The target was a cyclic nucleotide-binding domain-containing protein from Pseudomonadota.

Target sequence: MKKMELNSGNTIFKKGDPSDGLYIVGKGSVGIYFPTNHTMEKPDIVLKANEIVGEMGVIDIAPRMATAKALEDSVIIFVSTKEFEKKLEDSDMIIRGVMAILSERLRDIQKRR

Starting minibinder sequence: GPTIEELYNRKLLFIKKFTKAGIEIAKGIKDKKEKKKFIKQFKKSVASLNRSAEILKKTGKYY

Structure prediction before any mutation:
């Protein structure tokens, strides 16, 4: 699991990229852009703190179907497919890991004020 | 490859397991303030997963 700090406009993943894991928004916001969004001026979906993106790539190991970008300075938590596959026999362990990240992020936000 | 219905059902199973795990973690949090914040955060994560499941079902799109 890896905490990532992103600037506004940074690309998290692009349509067609191989799926390498899922992301949790820790702080800030993320825009999702489907291929039909030709202008890319407004995201089709906005994800905010505590929201999850990219989990279908872990569930089905499929290429990214959309582009994801930070809409503001953000903290994103990445959970790799490799870590998920190592714990495949106990998916509750992976889910517990994600929930532990969410709990730690709450404490981290409280410390930072 | 799998159909939209198959992907949706796999997503629902993932959400069910995610929700069960969150309930178990919440039971173990001793501090009332921490527990309340965890539950609030957890509900947002579940709502996010349910929203993406509905979009998948209706449009065939995922993110």
């Amino acid at each position: 699991m890896k905490k990532m700090e992103l600037n506004s406009g940074n690309t998290i993943f692009k349509k067609g990229d191989p799926s390498d894991g899922l992301y949790i928004v820790g702080k800030g916001s993320v825009g999702i852009y489907f291929p039909t969004n030709h202008t890319m001026e407004k995201p089709d979906i906005v994800l905010k703190a505590n929201e999850i993106v990219g989990e279908m790539g872990v569930i089905d190991i499929a290429p990214r179907m959309a582009t994801a970008k930070a809409l503001e300075d953000s903290v994103i938590i990445f959970v790799s497919t490799k870590e998920f596959e190592k714990k495949l026999e106990d998916s509750d362990m992976i889910i517990r890991g994600v929930m532990a990240i969410l709990s730690e992020r709450l404490r981290d936000i409280q410390k930072r004020r | 490859g799998p159909t939209i219905e198959e992907l949706y059902n796999r997503k629902l199973l993932f959400i069910k397991k995610f929700t069960k795990a969150g309930i178990e973690i919440a039971k173990g949090i001793k501090d009332k303030k921490e527990k309340k914040k965890f539950i609030k955060q957890f509900k947002k994560s579940v709502a996010s997963l349910n929203r993406s499941a509905e979009i998948l079902k209706k449009t065939g799109k995922y993110y």

All structures and outcomes here were computed, not measured in experiments.

## Design 1: S48A

Ser48, in the binder's second helix, lay against target Glu51 and hydrogen-bonded to the backbone of target Ile52. With alanine there, the design was predicted to bind worse than the start, which remained the working design. Ala48 still touched Glu51 but had no hydroxyl to offer the backbone, and the missing hydrogen bond was the likely cost.

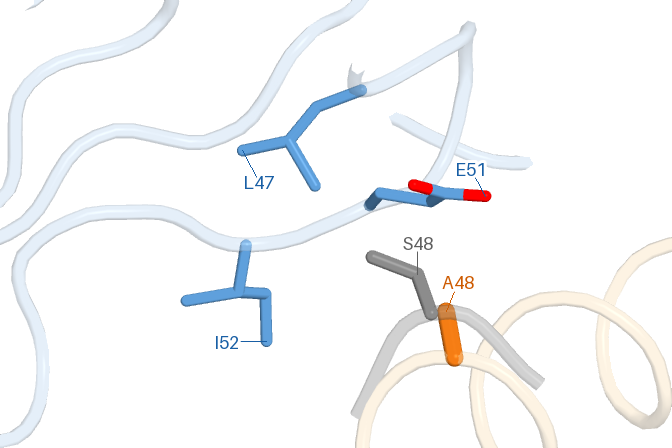
S48A beside target Leu47, Glu51 and Ile52, with the old side chain in gray, the new one in orange and target residues in blue. Dashes in these pictures mark polar contacts in a single prediction; the discussion ignores those that don't recur across predictions.

## Design 2: L7H

Histidine replaced Leu7, a first-helix residue resting on target Met56 and Asp60. Predicted binding was essentially unchanged, and leucine stayed. His7 kept both neighbors and added a hydrogen bond to Asp60, which may have done little more than repay the cost of displacing water.

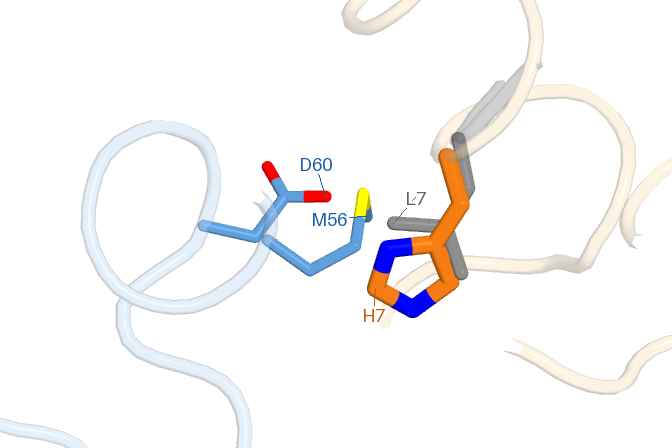
L7H with target Met56 and Asp60.

## Design 3: Y63F

The binder's terminal Tyr63 sat among target Ile32, Phe34, Ile45, Leu47 and Val53, its backbone hydrogen-bonded to that of target Gly54. The phenylalanine variant scored about level with the working design and was not adopted. All these contacts survived, suggesting that this hydrophobic pocket needed the ring more than the hydroxyl.

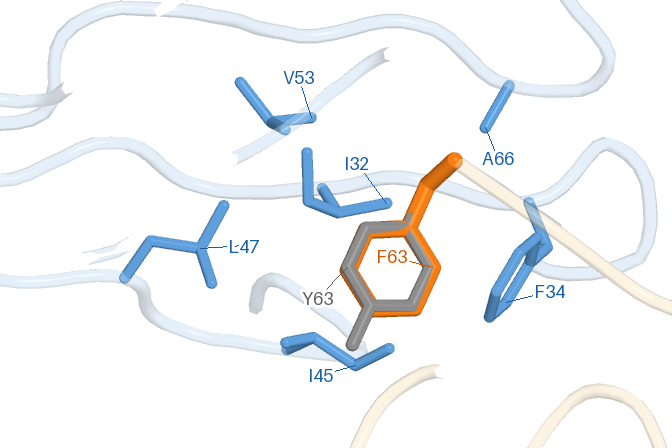
Y63F among target Ile32, Phe34, Ile45, Leu47 and Val53.

## Design 4: E24K

This substitution reversed the charge of Glu24, in the first helix, which only grazed target Arg96. Predicted affinity increased, and E24K entered the working design. Lys24 hydrogen-bonded to target Ser91 and lay along Ile95. Nearby, binder Ile25 also reached Ile95, while binder Phe18 and Phe42 lost touch with target Met99. Lysine probably suited this spot because its long aliphatic stem could cover a hydrophobic residue while its amine reached a polar one.

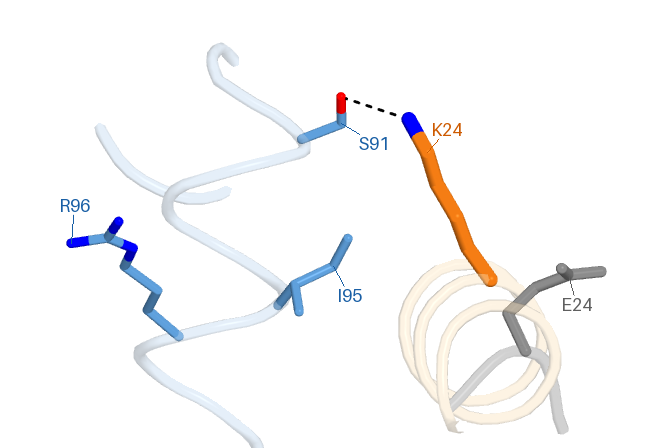
E24K near target Ser91, Ile95 and Arg96.

## Design 5: K11A

Lys11, in the first helix, formed a salt bridge with target Glu55 and touched Met56. Trimming it to alanine left predicted binding about the same, and lysine was retained. Ala11 made only glancing contact with target Met56 and Ile59, so the salt bridge appeared dispensable in this working design.

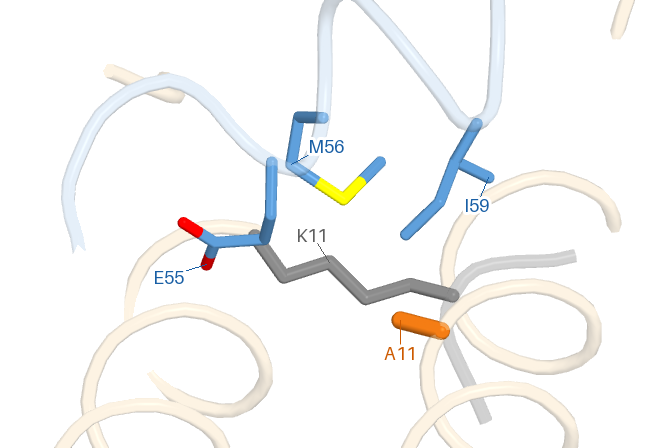
K11A with target Glu55, Met56 and Ile59.

## Design 6: Y62K

Lysine took the place of Tyr62, which nestled against target Met56 and Met65 from the binder's terminal loop. The design scored far below the working design and was dropped. The binder could not be placed reliably, leaving the new contacts unknown. Methionines pair well with aromatic rings, and a flexible, charged chain was probably a poor replacement.

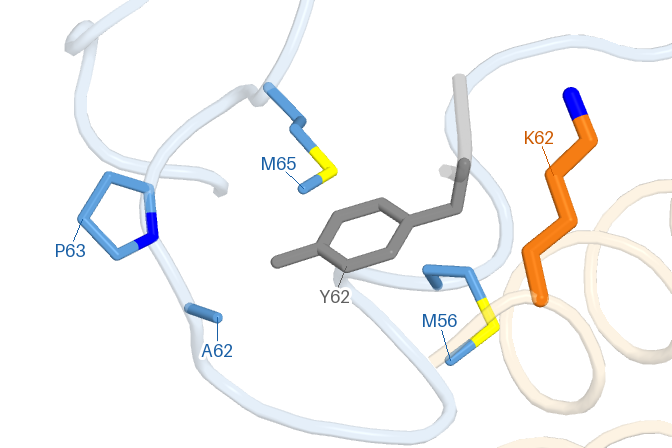
Y62K laid onto the earlier design's pose, with target Met56, Ala62, Pro63 and Met65.

## Design 7: L49W

Leu49, in the second helix, contacted target Ile52 and Glu55. Tryptophan at this position sharply reduced predicted binding, so leucine stayed. No dependable arrangement of the complex emerged. One plausible reading is that the bulky indole could not fit where the helix met the target.

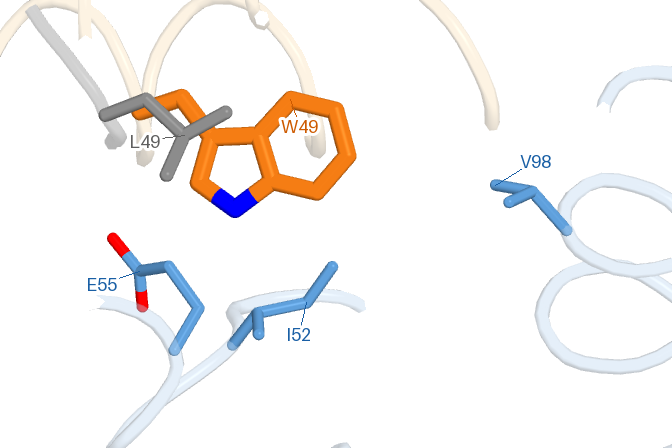
L49W near target Ile52, Glu55 and Val98.

## Design 8: Y63W

Binder Tyr63, in the pocket lined by target Ile32, Phe34, Ile45, Leu47 and Val53, became tryptophan. This design was predicted to bind worse and was set aside. Trp63 kept the backbone bond to target Gly54 but lost Leu47, and binder Arg51 lost its links to target Val46 and Glu51. Since phenylalanine had been tolerated, the larger ring system was the likely problem, perhaps because it displaced the neighboring helix.

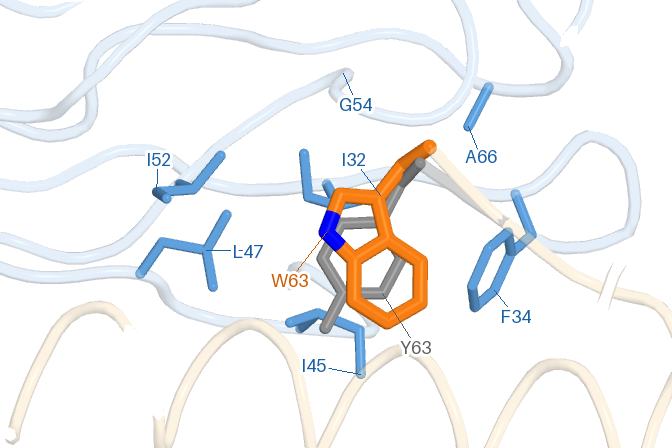
Y63W with target residues including Ile32, Phe34, Ile45, Leu47 and Gly54.

## Design 9: S48A

Alanine again replaced binder Ser48, now with E24K present. The serine still touched target Glu51 and bonded to the Ile52 backbone. Predicted affinity decreased steeply, and serine was kept. The hydrogen bond vanished as before, and binder Ser45 and Leu49 also lost contact with target Ile52 and Glu55, respectively. The hydroxyl may have helped seat this whole stretch of helix.

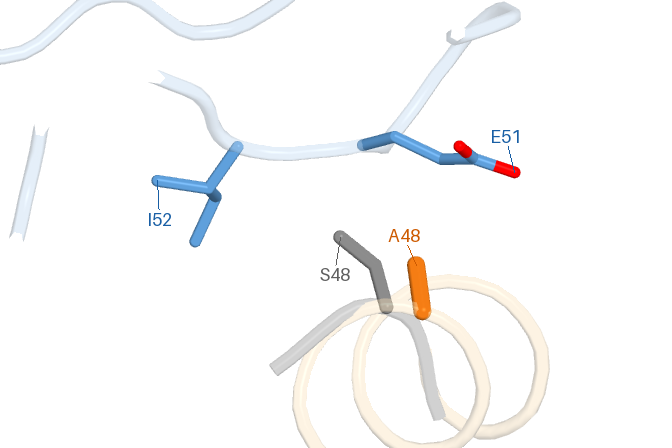
S48A beside target Glu51 and Ile52.

## Design 10: K61G

Lys61, which leaned on target Phe34 from the terminal loop, was changed to glycine. The design was predicted to bind much worse and was discarded. Its placement was too uncertain for contacts to be read. Glycine left no side chain to cover Phe34 and may also have loosened the loop carrying binder Tyr62 and Tyr63.

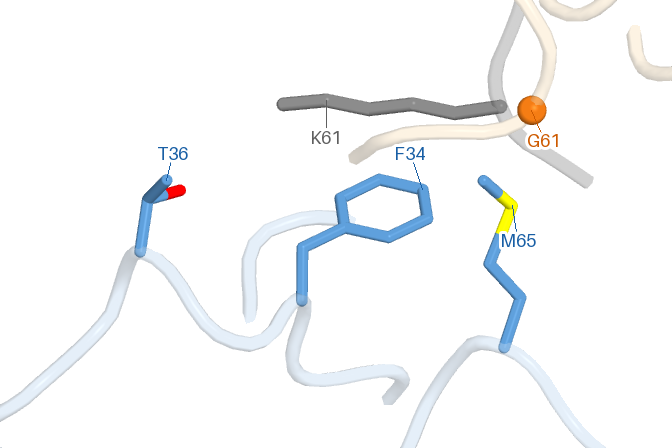
K61G laid onto the earlier design's pose, with target Phe34, Thr36 and Met65.

## Design 11: D31N

Asp31, in the loop between the binder's helices, had no lasting contact with the target. Predicted binding was effectively unchanged with asparagine, which was not carried forward. Asn31 found no stable partner either, so the charge here probably mattered little to the interface.

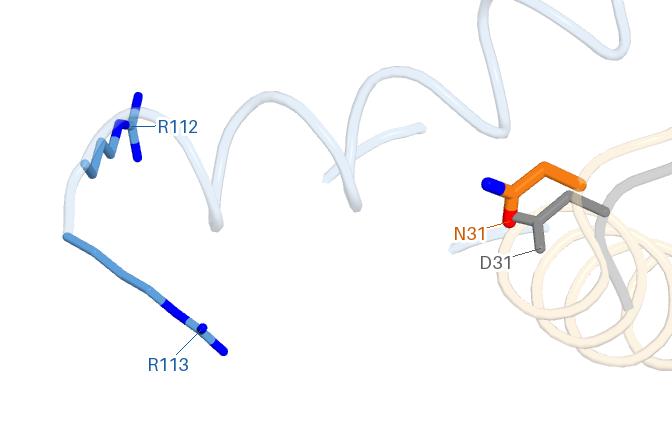
D31N with target Arg112 and Arg113.

## Design 12: F42P

Proline replaced Phe42, a second-helix residue that did not consistently touch the target in the working design. Predicted affinity decreased greatly, and the substitution was rejected. Pro42 did reach target Met99, but binder Ser45 lost target Ile52 and binder Arg51 lost its bond to the target Val46 backbone. Proline cannot donate a helical hydrogen bond, so it likely distorted the helix presenting those residues.

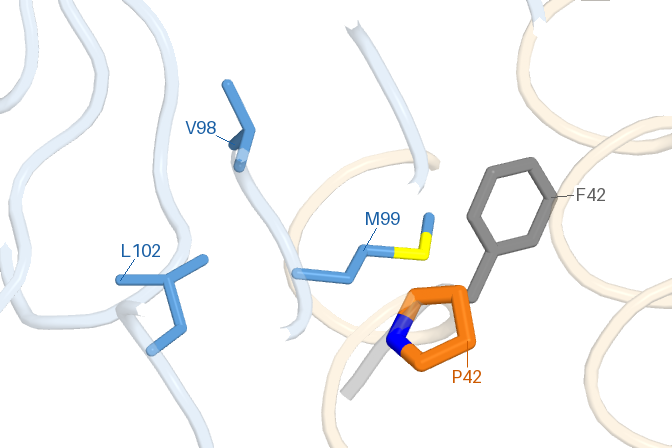
F42P near target Val98, Met99 and Leu102.

## Design 13: Q41D

Gln41, in the second helix, touched target Asn50 and hydrogen-bonded to the backbone of target Leu102. The aspartate variant scored on a par with the working design, which kept glutamine. The shorter Asp41 bonded to Asn50 instead, apparently an even trade between polar contacts.

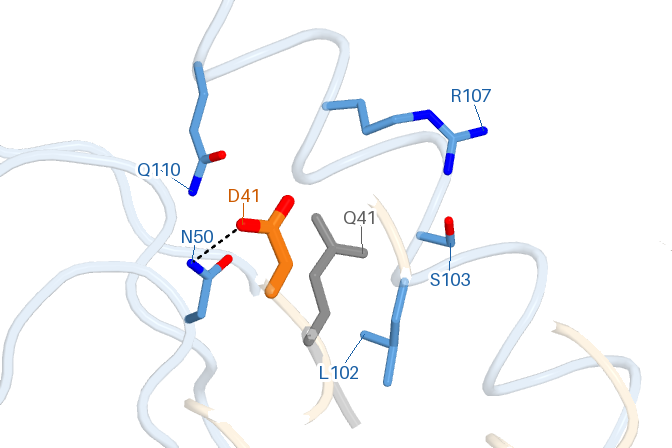
Q41D with target Asn50, Leu102, Ser103, Arg107 and Gln110.

## Design 14: E34W

Glu34, early in the second helix, had no persistent target partner in the working design. Exchanging it for tryptophan reduced predicted binding, and glutamate stayed. Trp34 rested on target Ser103 and Leu106, while first-helix contacts were both gained and lost. The contacts did not clearly explain the result.

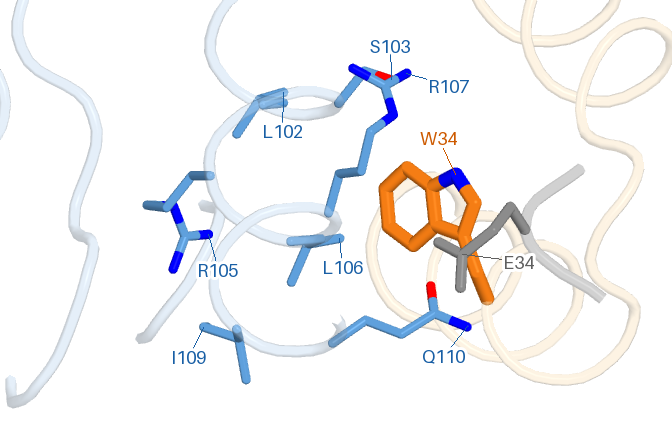
E34W with target residues including Ser103, Leu106 and Arg107.

## Design 15: R51M

Arg51, in the second helix, made a salt bridge with target Glu51 and a hydrogen bond to the backbone of target Val46. With methionine, the design scored far below the working design and went no further. Met51 held no regular contact, and the binder sat differently on the target. Arginine's charged, hydrogen-bonding tip had probably helped fix the binder's orientation.

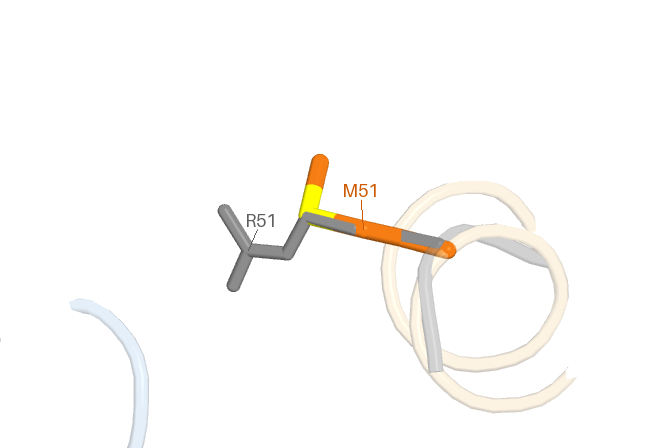
R51M with the old binder laid onto the new pose and no target residue close enough to be drawn.

## Design 16: S45N

Asparagine replaced Ser45, a second-helix residue that bonded to the backbone of target Asn50 and touched Ile52. Predicted affinity decreased, so serine remained. Asn45 preserved both interactions, although binder Ile25 lost target Ile95. The local contacts did not account for the drop; a larger side chain may have fitted awkwardly so near the target backbone.

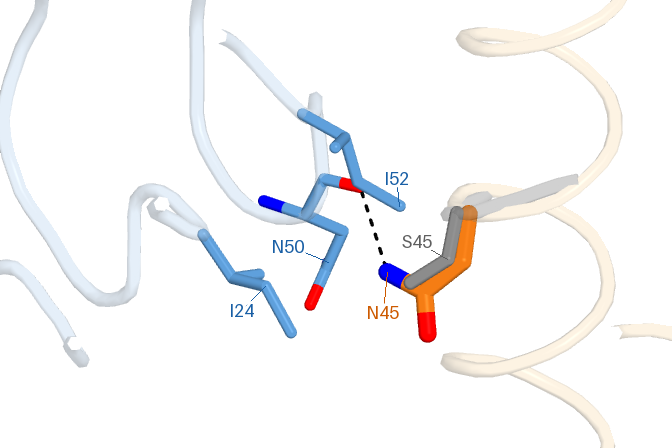
S45N with the old binder laid onto the new pose, showing target Ile24, Asn50 and Ile52.

## Design 17: K61I

Lys61, the terminal-loop residue lying against target Phe34, became isoleucine. Predicted binding improved, and K61I joined E24K in the working design. Ile61 contacted target Met65 as well as Phe34. Farther away, binder Phe14 gained target Val58, Ser91 and Ile95 while losing Phe84, and binder Lys11 no longer lay snugly against target Glu55 and Met56. Together with the glycine result, this suggested that position 61 benefited from nonpolar bulk, which isoleucine supplied without a charge.

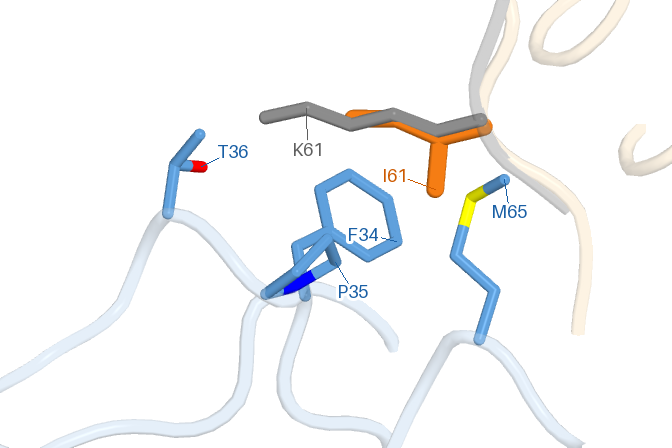
K61I beside target Phe34, Pro35, Thr36 and Met65.

## Design 18: K11A

Alanine was tried again at binder Lys11, which now touched target Ile59 and retained its salt bridge to Glu55. The design was predicted to bind far worse, and lysine stayed. Ala11 only brushed Ile59, binder Phe14 lost target Ser91 and Ile95, and binder Phe18 lost target Val98. The same substitution had been neutral before K61I, so the rearranged first-helix contacts may have depended more on the salt bridge.

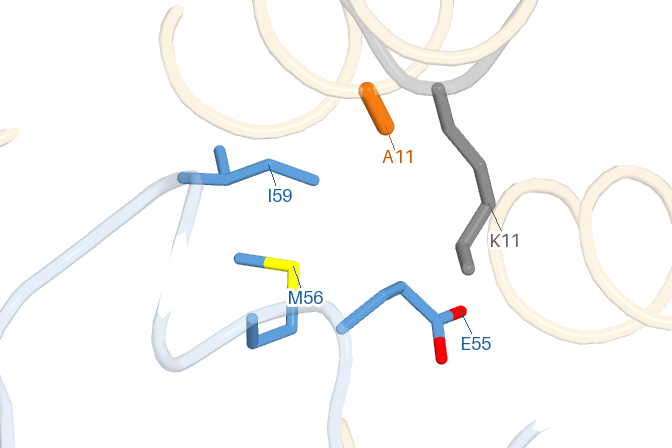
K11A in the K61I background, with target Glu55, Met56 and Ile59.

## What the predictions favored

The best design was E24K/K61I, which was predicted to bind far better than the start.

Final sequence: GPTIEELYNRKLLFIKKFTKAGIKIAKGIKDKKEKKKFIKQFKKSVASLNRSAEILKKTGIYY

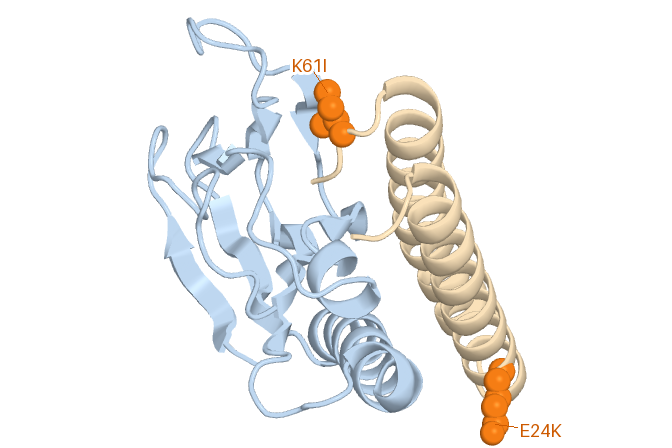
The whole final complex, with the target in pale blue, the binder in pale orange and the E24K/K61I side chains as orange spheres.

The predictions favored a hydrophobic terminal loop on the binder: isoleucine at 61 against target Phe34 and Met65, tyrosine at 62 against Met56 and Met65, and tyrosine or phenylalanine at 63 in the pocket around Ile32 and Ile45. Along the second helix, they favored small serines at 45 and 48 near the target backbone at Asn50 and Ile52, leucine at 49, and arginine at 51 to engage target Val46 and Glu51.

On the first helix, Phe14 and Phe18 covered the hydrophobic surface around target Ile95, though neither was varied. Lysine was preferred at 11, opposite target Glu55, once Ile61 was present. Lysine also scored above glutamate at 24, although its new contacts did not persist in the final model.

The computed results argued against tryptophan at binder positions 34, 49 and 63, proline at 42, asparagine at 45, glycine at 61, lysine at 62, and removing the polar groups at 48 or 51. The substitutions tried at 7, 31 and 41 made little difference. An added contact did not guarantee better predicted binding, and a substitution tolerated in one working design could be costly in the next.